User: An arginine on one of my target's helices lies amid acidic and aromatic side chains from an antibody Fv. The target is a transport-associated protein from Planctomycetales, possibly a single domain of it.

Target: MEALAPACALVDHVHGLLSQSPHIAPRDLQVIADEGAVRLHGTVGSFFQKQMAQELLRRVDGVERIENLLQVNW

Starting Fv: VH: EVQLVESGGGLVQPGGSLRLSCAASEFTLSDYFMSWVRQAPGKGLEWVSVIIDEDSTYYADSVKGRFTISRDNSKNTLYLQMNSLRAEDTGVYYCARQNYPGFEYWGQGTLVTVSS VL: DIQMTQSPSSLSASVGDRVTITCQASQDIRYDLNWYQQKPGKAPKLLIFDADRLQTGVPSRFSASGSGTDFTFTISSLQPEDIATYYCHQYDIYSSTFGQGTRLEIK

Predicted structure:
Amino acid sequence: MEALAPACALVDHVHGLLSQSPHIAPRDLQVIADEGAVRLHGTVGSFFQKQMAQELLRRVDGVERIENLLQVNW
Amino acid sequence: EVQLVESGGGLVQPGGSLRLSCAASEFTLSDYFMSWVRQAPGKGLEWVSVIIDEDSTYYADSVKGRFTISRDNSKNTLYLQMNSLRAEDTGVYYCARQNYPGFEYWGQGTLVTVSS
Amino acid sequence: DIQMTQSPSSLSASVGDRVTITCQASQDIRYDLNWYQQKPGKAPKLLIFDADRLQTGVPSRFSASGSGTDFTFTISSLQPEDIATYYCHQYDIYSSTFGQGTRLEIK
Repeated sequence: MEALAPACALVDHVHGLLSQSPHIAPRDLQVIADEGAVRLHGTVGSFFQKQMAQELLRRVDGVERIENLLQVNW
Repeated sequence: EVQLVESGGGLVQPGGSLRLSCAASEFTLSDYFMSWVRQAPGKGLEWVSVIIDEDSTYYADSVKGRFTISRDNSKNTLYLQMNSLRAEDTGVYYCARQNYPGFEYWGQGTLVTVSS
Repeated sequence: DIQMTQSPSSLSASVGDRVTITCQASQDIRYDLNWYQQKPGKAPKLLIFDADRLQTGVPSRFSASGSGTDFTFTISSLQPEDIATYYCHQYDIYSSTFGQGTRLEIK
């Protein structure tokens, strides 16, 4: 088995945090991780929610950098 | 285009008070985190305060207890109430929209001078 | 609190020169570092975010690198319009810190 298991655990953790947050409420959320680099795709309702997603993840162990590609839908 | 316009600066004596305003256009303030950043003459930038929402505000230690950030959503305007002003509070005060990737939009600033 | 130390405090260079500015954080800040340009009498302008990503509309002669505690900002070929003070910025929603700035002048 290759080193994908740590990345899969991080992906599941990040996805869970964002999906379960009552303040972010993303739709079609995809989380991609390569070691500590996390990329987010999906839709949120406001720029406030996009920013909250960024700030929530800044505190997560194992997340070293974030590429936030969440789209804000009208 | 996004615009932020500060006003309310002026000359004030130590111990005095001022209220700064920042009028926003082309976006809704409550959709973003908003900050004040200041710059003493000839010196660097210093973060002052952020408002996330009416119940969540944060301040630099140097101003905590003396400054209050607030907003009026019906006027789309950010405020900074500055009390017990000191000489070291002298500087240009910028409002900035705080969003990923950082402070992307800034006003042009308003000058506050605290002097006897 | 995190302290940000820029080097040098000022420098003079000729048009066409490669310019390098460094920024050191007092503790590991991962990639949470931005670079701003401030021209005299103007508000700061965001140039680079997340340590090495170029903001839209910023010329490609600007670049940056680094992570953790040591960060570098580079202008590959200095232009006259690049006269400004440059700031690094440790970004944190609840408390953020700017470096003291680097004043860049043309010889």

How do the two fit together?

Expert: Everything said here about structures and binding comes from computation, not measurement. Numbering is sequential along each chain; antibody residues carry VH or VL, and the rest are the target's.

That arginine, Arg58, forms a salt bridge with VL Asp32. VH covers the helical stretch around Phe47, Phe48 and Gln51, while VL reaches across to Glu64 in a loop and Arg65 on a strand. Each mutant is built on and compared with the template, the best design so far.

User: What happens with tryptophan in place of VH Ser30 and lysine in place of VH Tyr32?

Expert: The mutant scores below the template. In CDR-H1, VH Ser30 grazes Phe48 and VH Tyr32 rests against Phe47. No reliable pose emerges for the mutant, but a charged lysine may be a poor substitute for a ring beside phenylalanine.

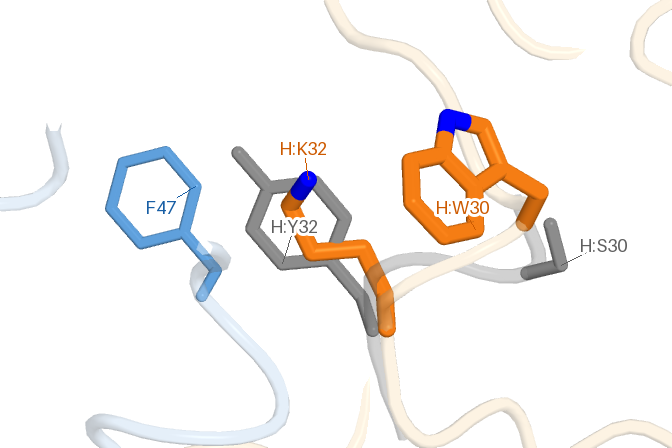
VH Ser30 to tryptophan and VH Tyr32 to lysine near Phe47, with old side chains gray, new ones orange and target residues blue. The close-ups each come from a single predicted structure, whose polar contacts are dashed; the text counts only contacts that most of the models share.

User: And aspartate in place of VL Tyr31, with tyrosine in place of VL Arg53?

Expert: This scores far below the template, and its placement is uncertain. Removing VL Arg53 should ease repulsion from Arg65. However, VL Tyr31 in CDR-L1 lies against Glu64 and Arg65, and aspartate would give up that ring while bringing negative charge toward Glu64.

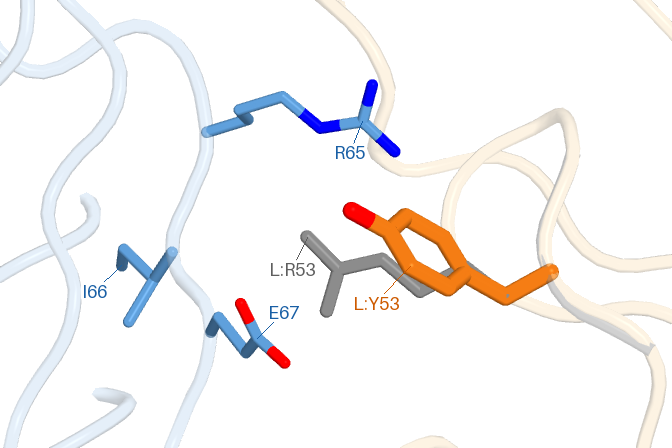
VL Arg53 to tyrosine, with Arg65, Ile66 and Glu67.

User: What about asparagine in place of VL Tyr31 and serine in place of VL Asp52?

Expert: The pair scores below the template, without a dependable pose. Small neutral side chains would forfeit both the ring's packing and the salt bridge from VL Asp52, in CDR-L2, to Arg65. Either loss could matter.

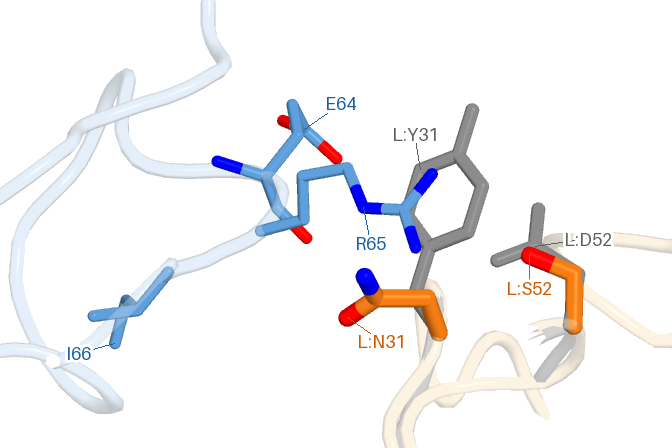
VL Tyr31 to asparagine and VL Asp52 to serine, near Glu64 and Arg65.

User: Suppose leucine goes in place of VH Phe33 and tryptophan in place of VH Tyr100?

Expert: That scores below the template. VH Phe33 covers Phe48, Gln51 and Met52, while VH Tyr100 in CDR-H3 meets Gln54 and Asn68. The new arrangement is unresolved; leucine may cover too little, or tryptophan may crowd its neighbours.

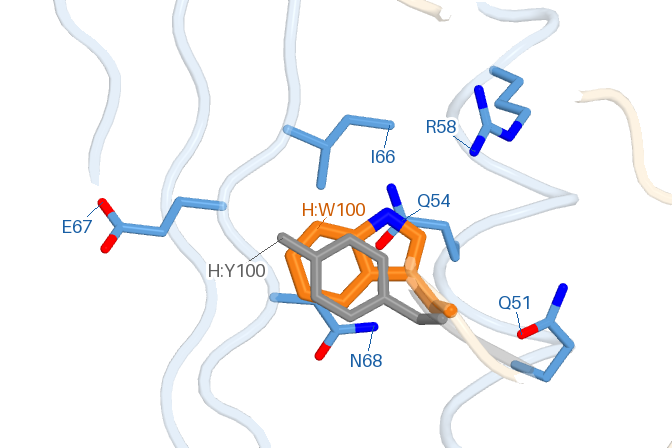
VH Tyr100 to tryptophan, with Gln51, Gln54 and Asn68.

User: How about asparagine in place of VH Asp31 and glutamine in place of VH Asn99?

Expert: The mutant scores about level, so the template stays. VH residue 31 keeps its hydrogen bond to Phe48, which joins backbone to backbone and needs no particular side chain. VH Gln99 only brushes Phe47 and Gln51, and VL Tyr91 adds packing against Glu55.

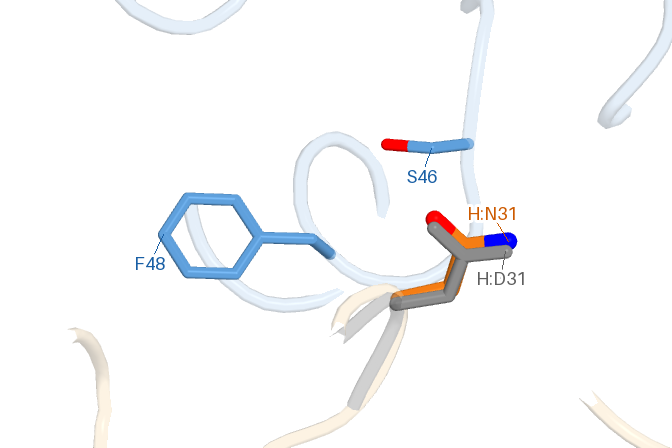
VH Asp31 to asparagine, beside Ser46 and Phe48.

User: What of leucine in place of VH Tyr100 and lysine in place of VL Arg30?

Expert: This one scores above the template and replaces it. VH Leu100 lacks the earlier backbone hydrogen bond to Gln51 but nestles against Lys50, Gln51, Gln54 and Asn68, whose side-chain carbons may suit a compact hydrophobic partner. VL Lys30 still bonds to the Val63 backbone and lies against Glu64, though the bond to Arg58's backbone goes. The credit cannot be divided between the changes.

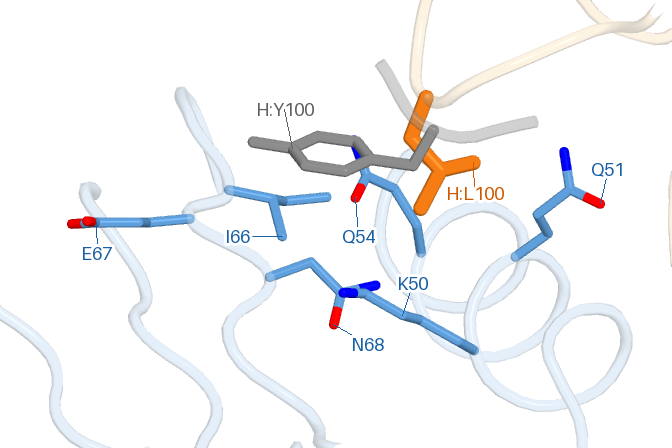
VH Tyr100 to leucine, among Lys50, Gln51, Gln54 and Asn68.

User: And asparagine in place of VH Gln98, with leucine in place of VL Asp92?

Expert: It scores far below the template and yields no trustworthy pose. VH Gln98 only skims Gln51, and VL Asp92 now only skims Arg58, so the contacts do not explain the drop.

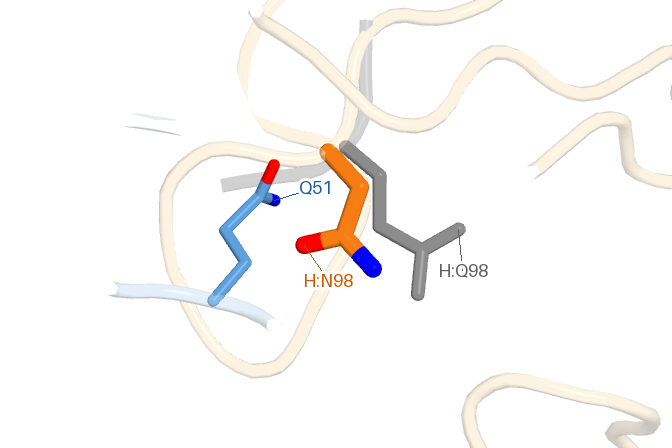
VH Gln98 to asparagine, beside Gln51.

User: What does glycine in place of VH Ser30 do alongside threonine in place of VH Leu100?

Expert: Together they score far below the template, with no clear docking. Threonine is shorter and more polar, and probably cannot span Lys50 to Asn68 as leucine does. Glycine might also loosen CDR-H1.

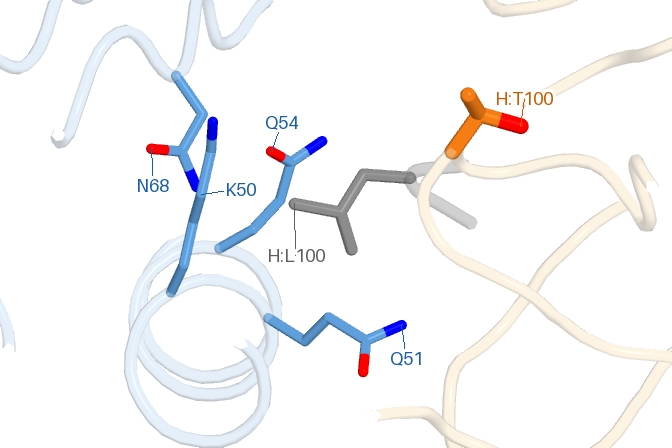
VH Leu100 to threonine, with Lys50, Gln51, Gln54 and Asn68.

User: How does aspartate in place of VH Pro101 fare with leucine in place of VL Asp92?

Expert: The mutant scores above the template and takes over. The proline made no lasting contact, whereas VH Asp101 forms a salt bridge with Arg58, a plausible source of the gain. Next door, VH Leu100 picks up Phe47 and a backbone hydrogen bond to Gln51. VL Leu92 holds no steady contact, and VL Tyr94 leaves Arg59. Since leucine is tolerated here, its earlier pairing may have suffered from VH Asn98.

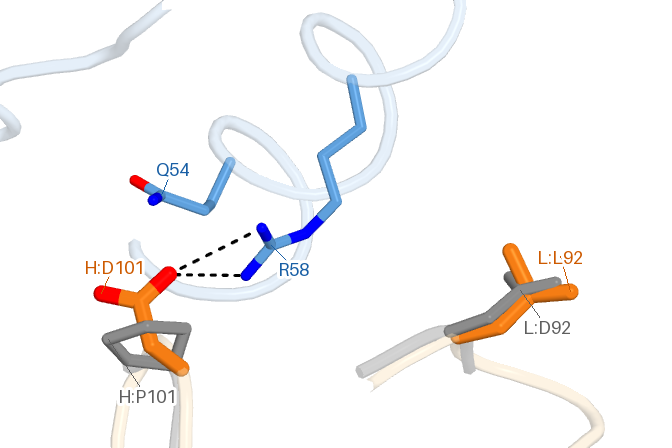
VH Pro101 to aspartate and VL Asp92 to leucine, with Gln54 and Arg58.

User: What about leucine in place of VL Tyr31 and valine in place of VL Tyr91?

Expert: That scores far below the template, and the pose is in doubt. VL Tyr31 leans on Arg65, while VL Tyr91 in CDR-L3 hydrogen-bonds to Glu55 and lies against Arg58. Aliphatic side chains offer these charged residues neither a flat ring nor a polar group, which may be the cost.

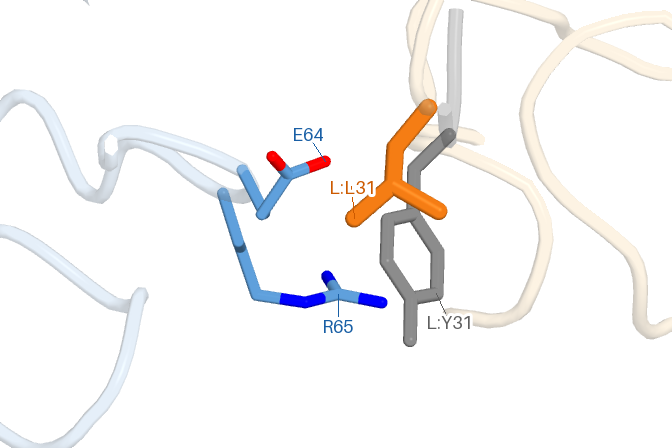
VL Tyr31 to leucine, near Glu64 and Arg65.

User: And glycine in place of VH Phe33, plus asparagine in place of VL Tyr31?

Expert: Far below the template is where this scores, with no settled pose. Glycine would leave Phe48, Gln51, Met52 and Glu55 uncovered, and asparagine would remove the ring from Arg65, presumably weakening both ends of the interface.

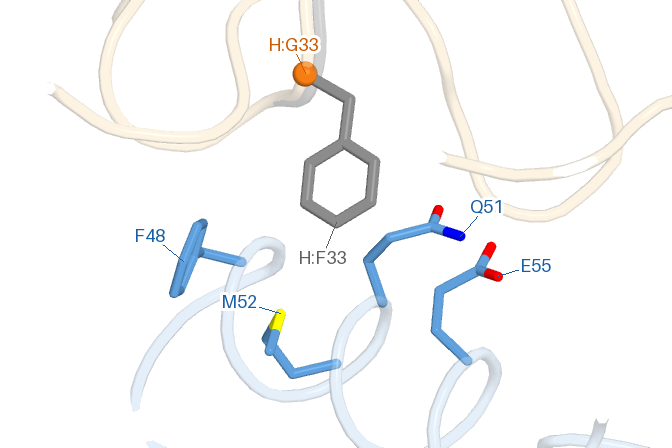
VH Phe33 to glycine, with Phe48, Gln51, Met52 and Glu55.

User: Suppose aspartate goes in place of VL Tyr31 and glutamine in place of VL Asp52?

Expert: The result scores far below the template, and its binding mode is unclear. Arg65 would lose both the ring and its salt bridge to VL Asp52. An acid at VL position 31 apparently does not compensate.

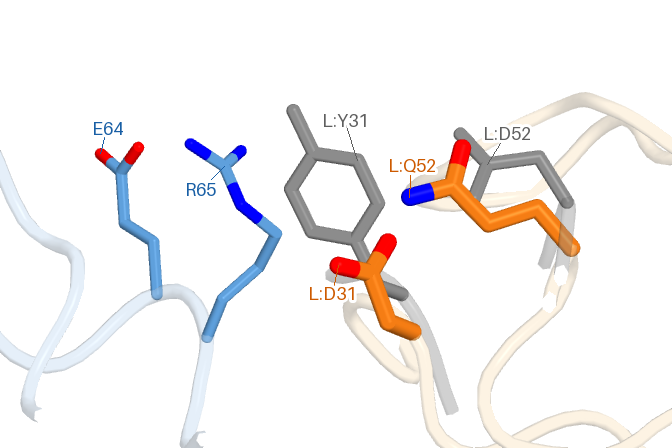
VL Tyr31 to aspartate and VL Asp52 to glutamine, near Glu64 and Arg65.

User: What happens with isoleucine in place of VH Tyr32 and leucine in place of VH Gln98?

Expert: They score below the template. VH Ile32 still meets Phe47, though without an aromatic face. VH Gln98 lightly touched Phe47, Gln51 and Glu55, while leucine grazes only Gln51. These small differences leave the cause uncertain.

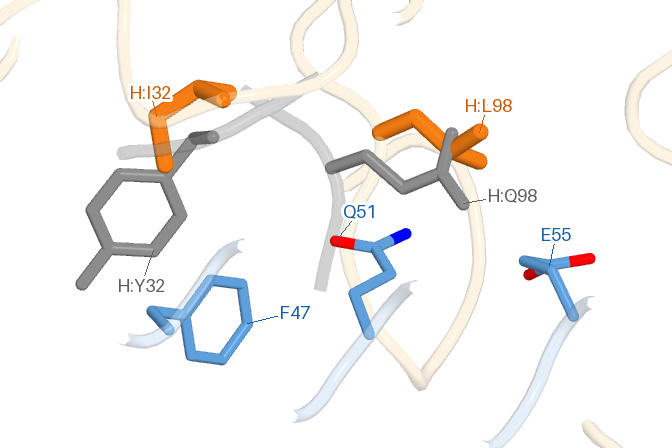
VH Gln98 to leucine and VH Tyr32 to isoleucine, with Phe47, Gln51 and Glu55.

User: How about tyrosine in place of VH Phe33 and isoleucine in place of VH Leu100?

Expert: This mutant scores far below the template. VH Tyr33 keeps Phe48 and Gln51 but loses Met52 and Glu55. VH Ile100 loses Phe47 and the backbone hydrogen bonds to Gln51 and Arg58. The VH Asp101 salt bridge and VL Tyr91's hold on Glu55 also vanish. An added hydroxyl or a branch nearer the backbone seems enough to disturb a close fit.

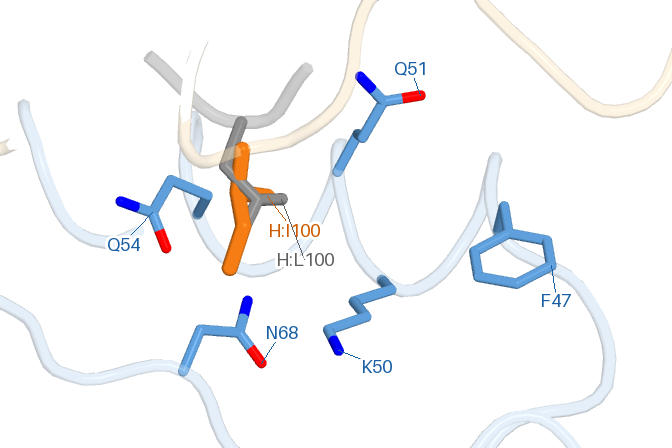
VH Leu100 to isoleucine, among Phe47, Lys50, Gln51, Gln54 and Asn68.

User: And aspartate in place of VL Tyr91, with proline in place of VL Ser95?

Expert: The pair scores above the template and becomes the new one. VL Asp91 trades the tyrosine's packing and Glu55 hydrogen bond for a salt bridge with Arg58, which suggests that the arginine welcomes further negative charge. VL Leu92 now rests on Arg58 and bonds through its backbone to Arg59, and VL Lys30 reaches the Val60 backbone, although VL Ile93 leaves Glu55. VL Pro95, like the serine, makes no stable contact but could help by shaping CDR-L3.

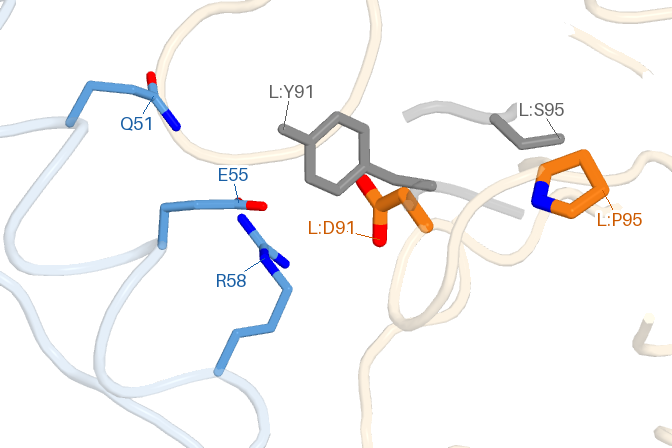
VL Tyr91 to aspartate and VL Ser95 to proline, with Gln51, Glu55 and Arg58.

User: What of serine in place of VH Asp53 and leucine in place of VH Phe103?

Expert: It scores about even with the template, which is kept. VH position 53, in CDR-H2, only brushes Phe48 either way, and VH position 103 has no steady contact. A new hydrogen bond from VL Tyr94 to Glu55 may offset the loss of VH Ile52's packing on Phe48 and VH Leu100's backbone bond to Gln51.

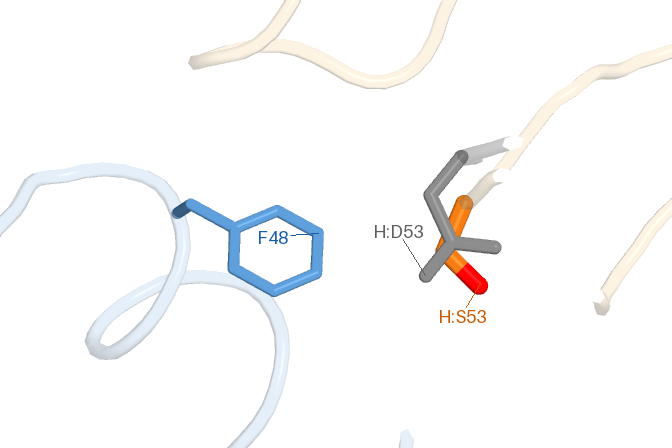
VH Asp53 to serine, beside Phe48.

User: What about lysine in place of VH Asp101 and phenylalanine in place of VL Lys30?

Expert: These score far below the template and give no convincing pose. VH Asp101 bonds to Gln54 and pairs with Arg58, which lysine would probably repel. VL Lys30 hydrogen-bonds to the backbone of Arg58, Val60 and Val63, something a phenyl ring cannot do.

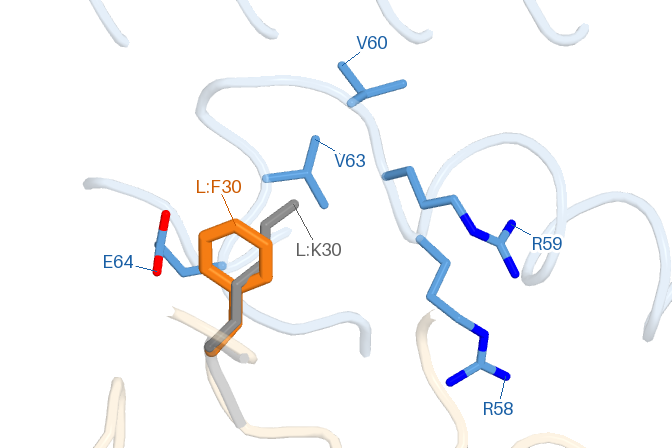
VL Lys30 to phenylalanine, with Arg58, Val60, Val63 and Glu64.

User: And tyrosine in place of VH Leu100, with tyrosine in place of VL Lys30?

Expert: The mutant scores far below the template, with its position unresolved. The starting design accommodates tyrosine at VH position 100, so suspicion falls more on VL Tyr30, whose hydroxyl is unlikely to match an amine among backbone carbonyls. Losing leucine's fit may contribute.

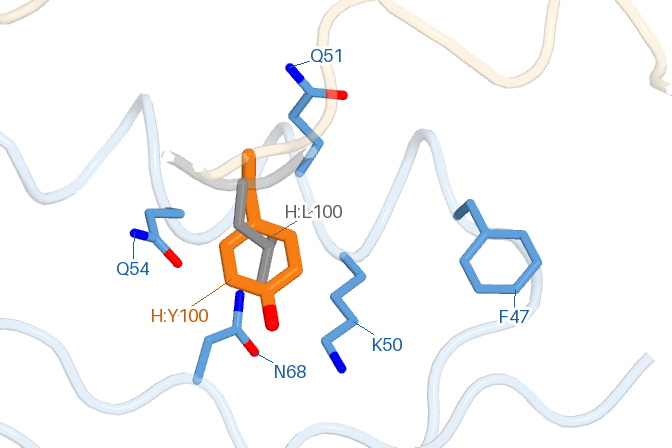
VH Leu100 to tyrosine, with Phe47, Lys50, Gln51, Gln54 and Asn68.

User: Which design comes out best overall?

Expert: The one carrying VH Leu100 and Asp101 with VL Lys30, Asp91, Leu92 and Pro95. It scores far above the start, and its predicted interface is moderately confident.

Final Fv: VH: EVQLVESGGGLVQPGGSLRLSCAASEFTLSDYFMSWVRQAPGKGLEWVSVIIDEDSTYYADSVKGRFTISRDNSKNTLYLQMNSLRAEDTGVYYCARQNLDGFEYWGQGTLVTVSS VL: DIQMTQSPSSLSASVGDRVTITCQASQDIKYDLNWYQQKPGKAPKLLIFDADRLQTGVPSRFSASGSGTDFTFTISSLQPEDIATYYCHQDLIYPSTFGQGTRLEIK

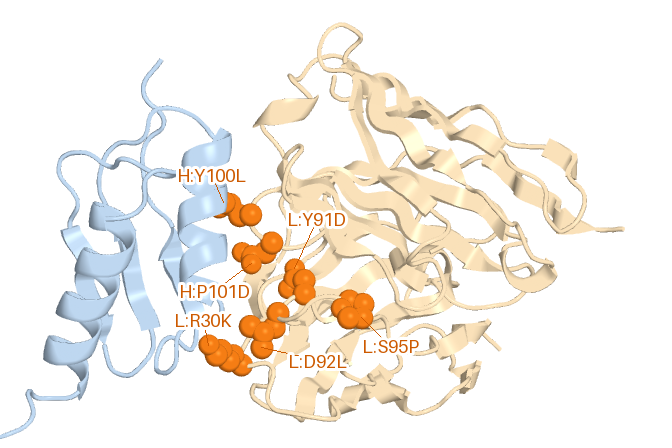
The final complex, with the target pale blue, the binder pale orange and side chains that differ from the start as orange spheres.

User: So what does this target want from a binder?

Expert: The predictions favor surrounding Arg58 with acids, here VH Asp101, VL Asp32 and VL Asp91. They favor a basic hydrogen-bond donor at VL position 30 for the backbone around Val60 and Val63, and VL Tyr31, Asp50 and Asp52 against Arg65. On the helical face they favor VH Tyr32 at Phe47, VH Phe33 over Phe48 and Met52, and leucine at VH position 100 beside Lys50, Gln51 and Gln54.

Changes come in pairs, so individual effects remain inferences. Still, the predictions argue against positive charge at VH position 101, rings at VL position 30, threonine or isoleucine at VH position 100, and replacing VH Phe33, VL Tyr31 or VL Asp52.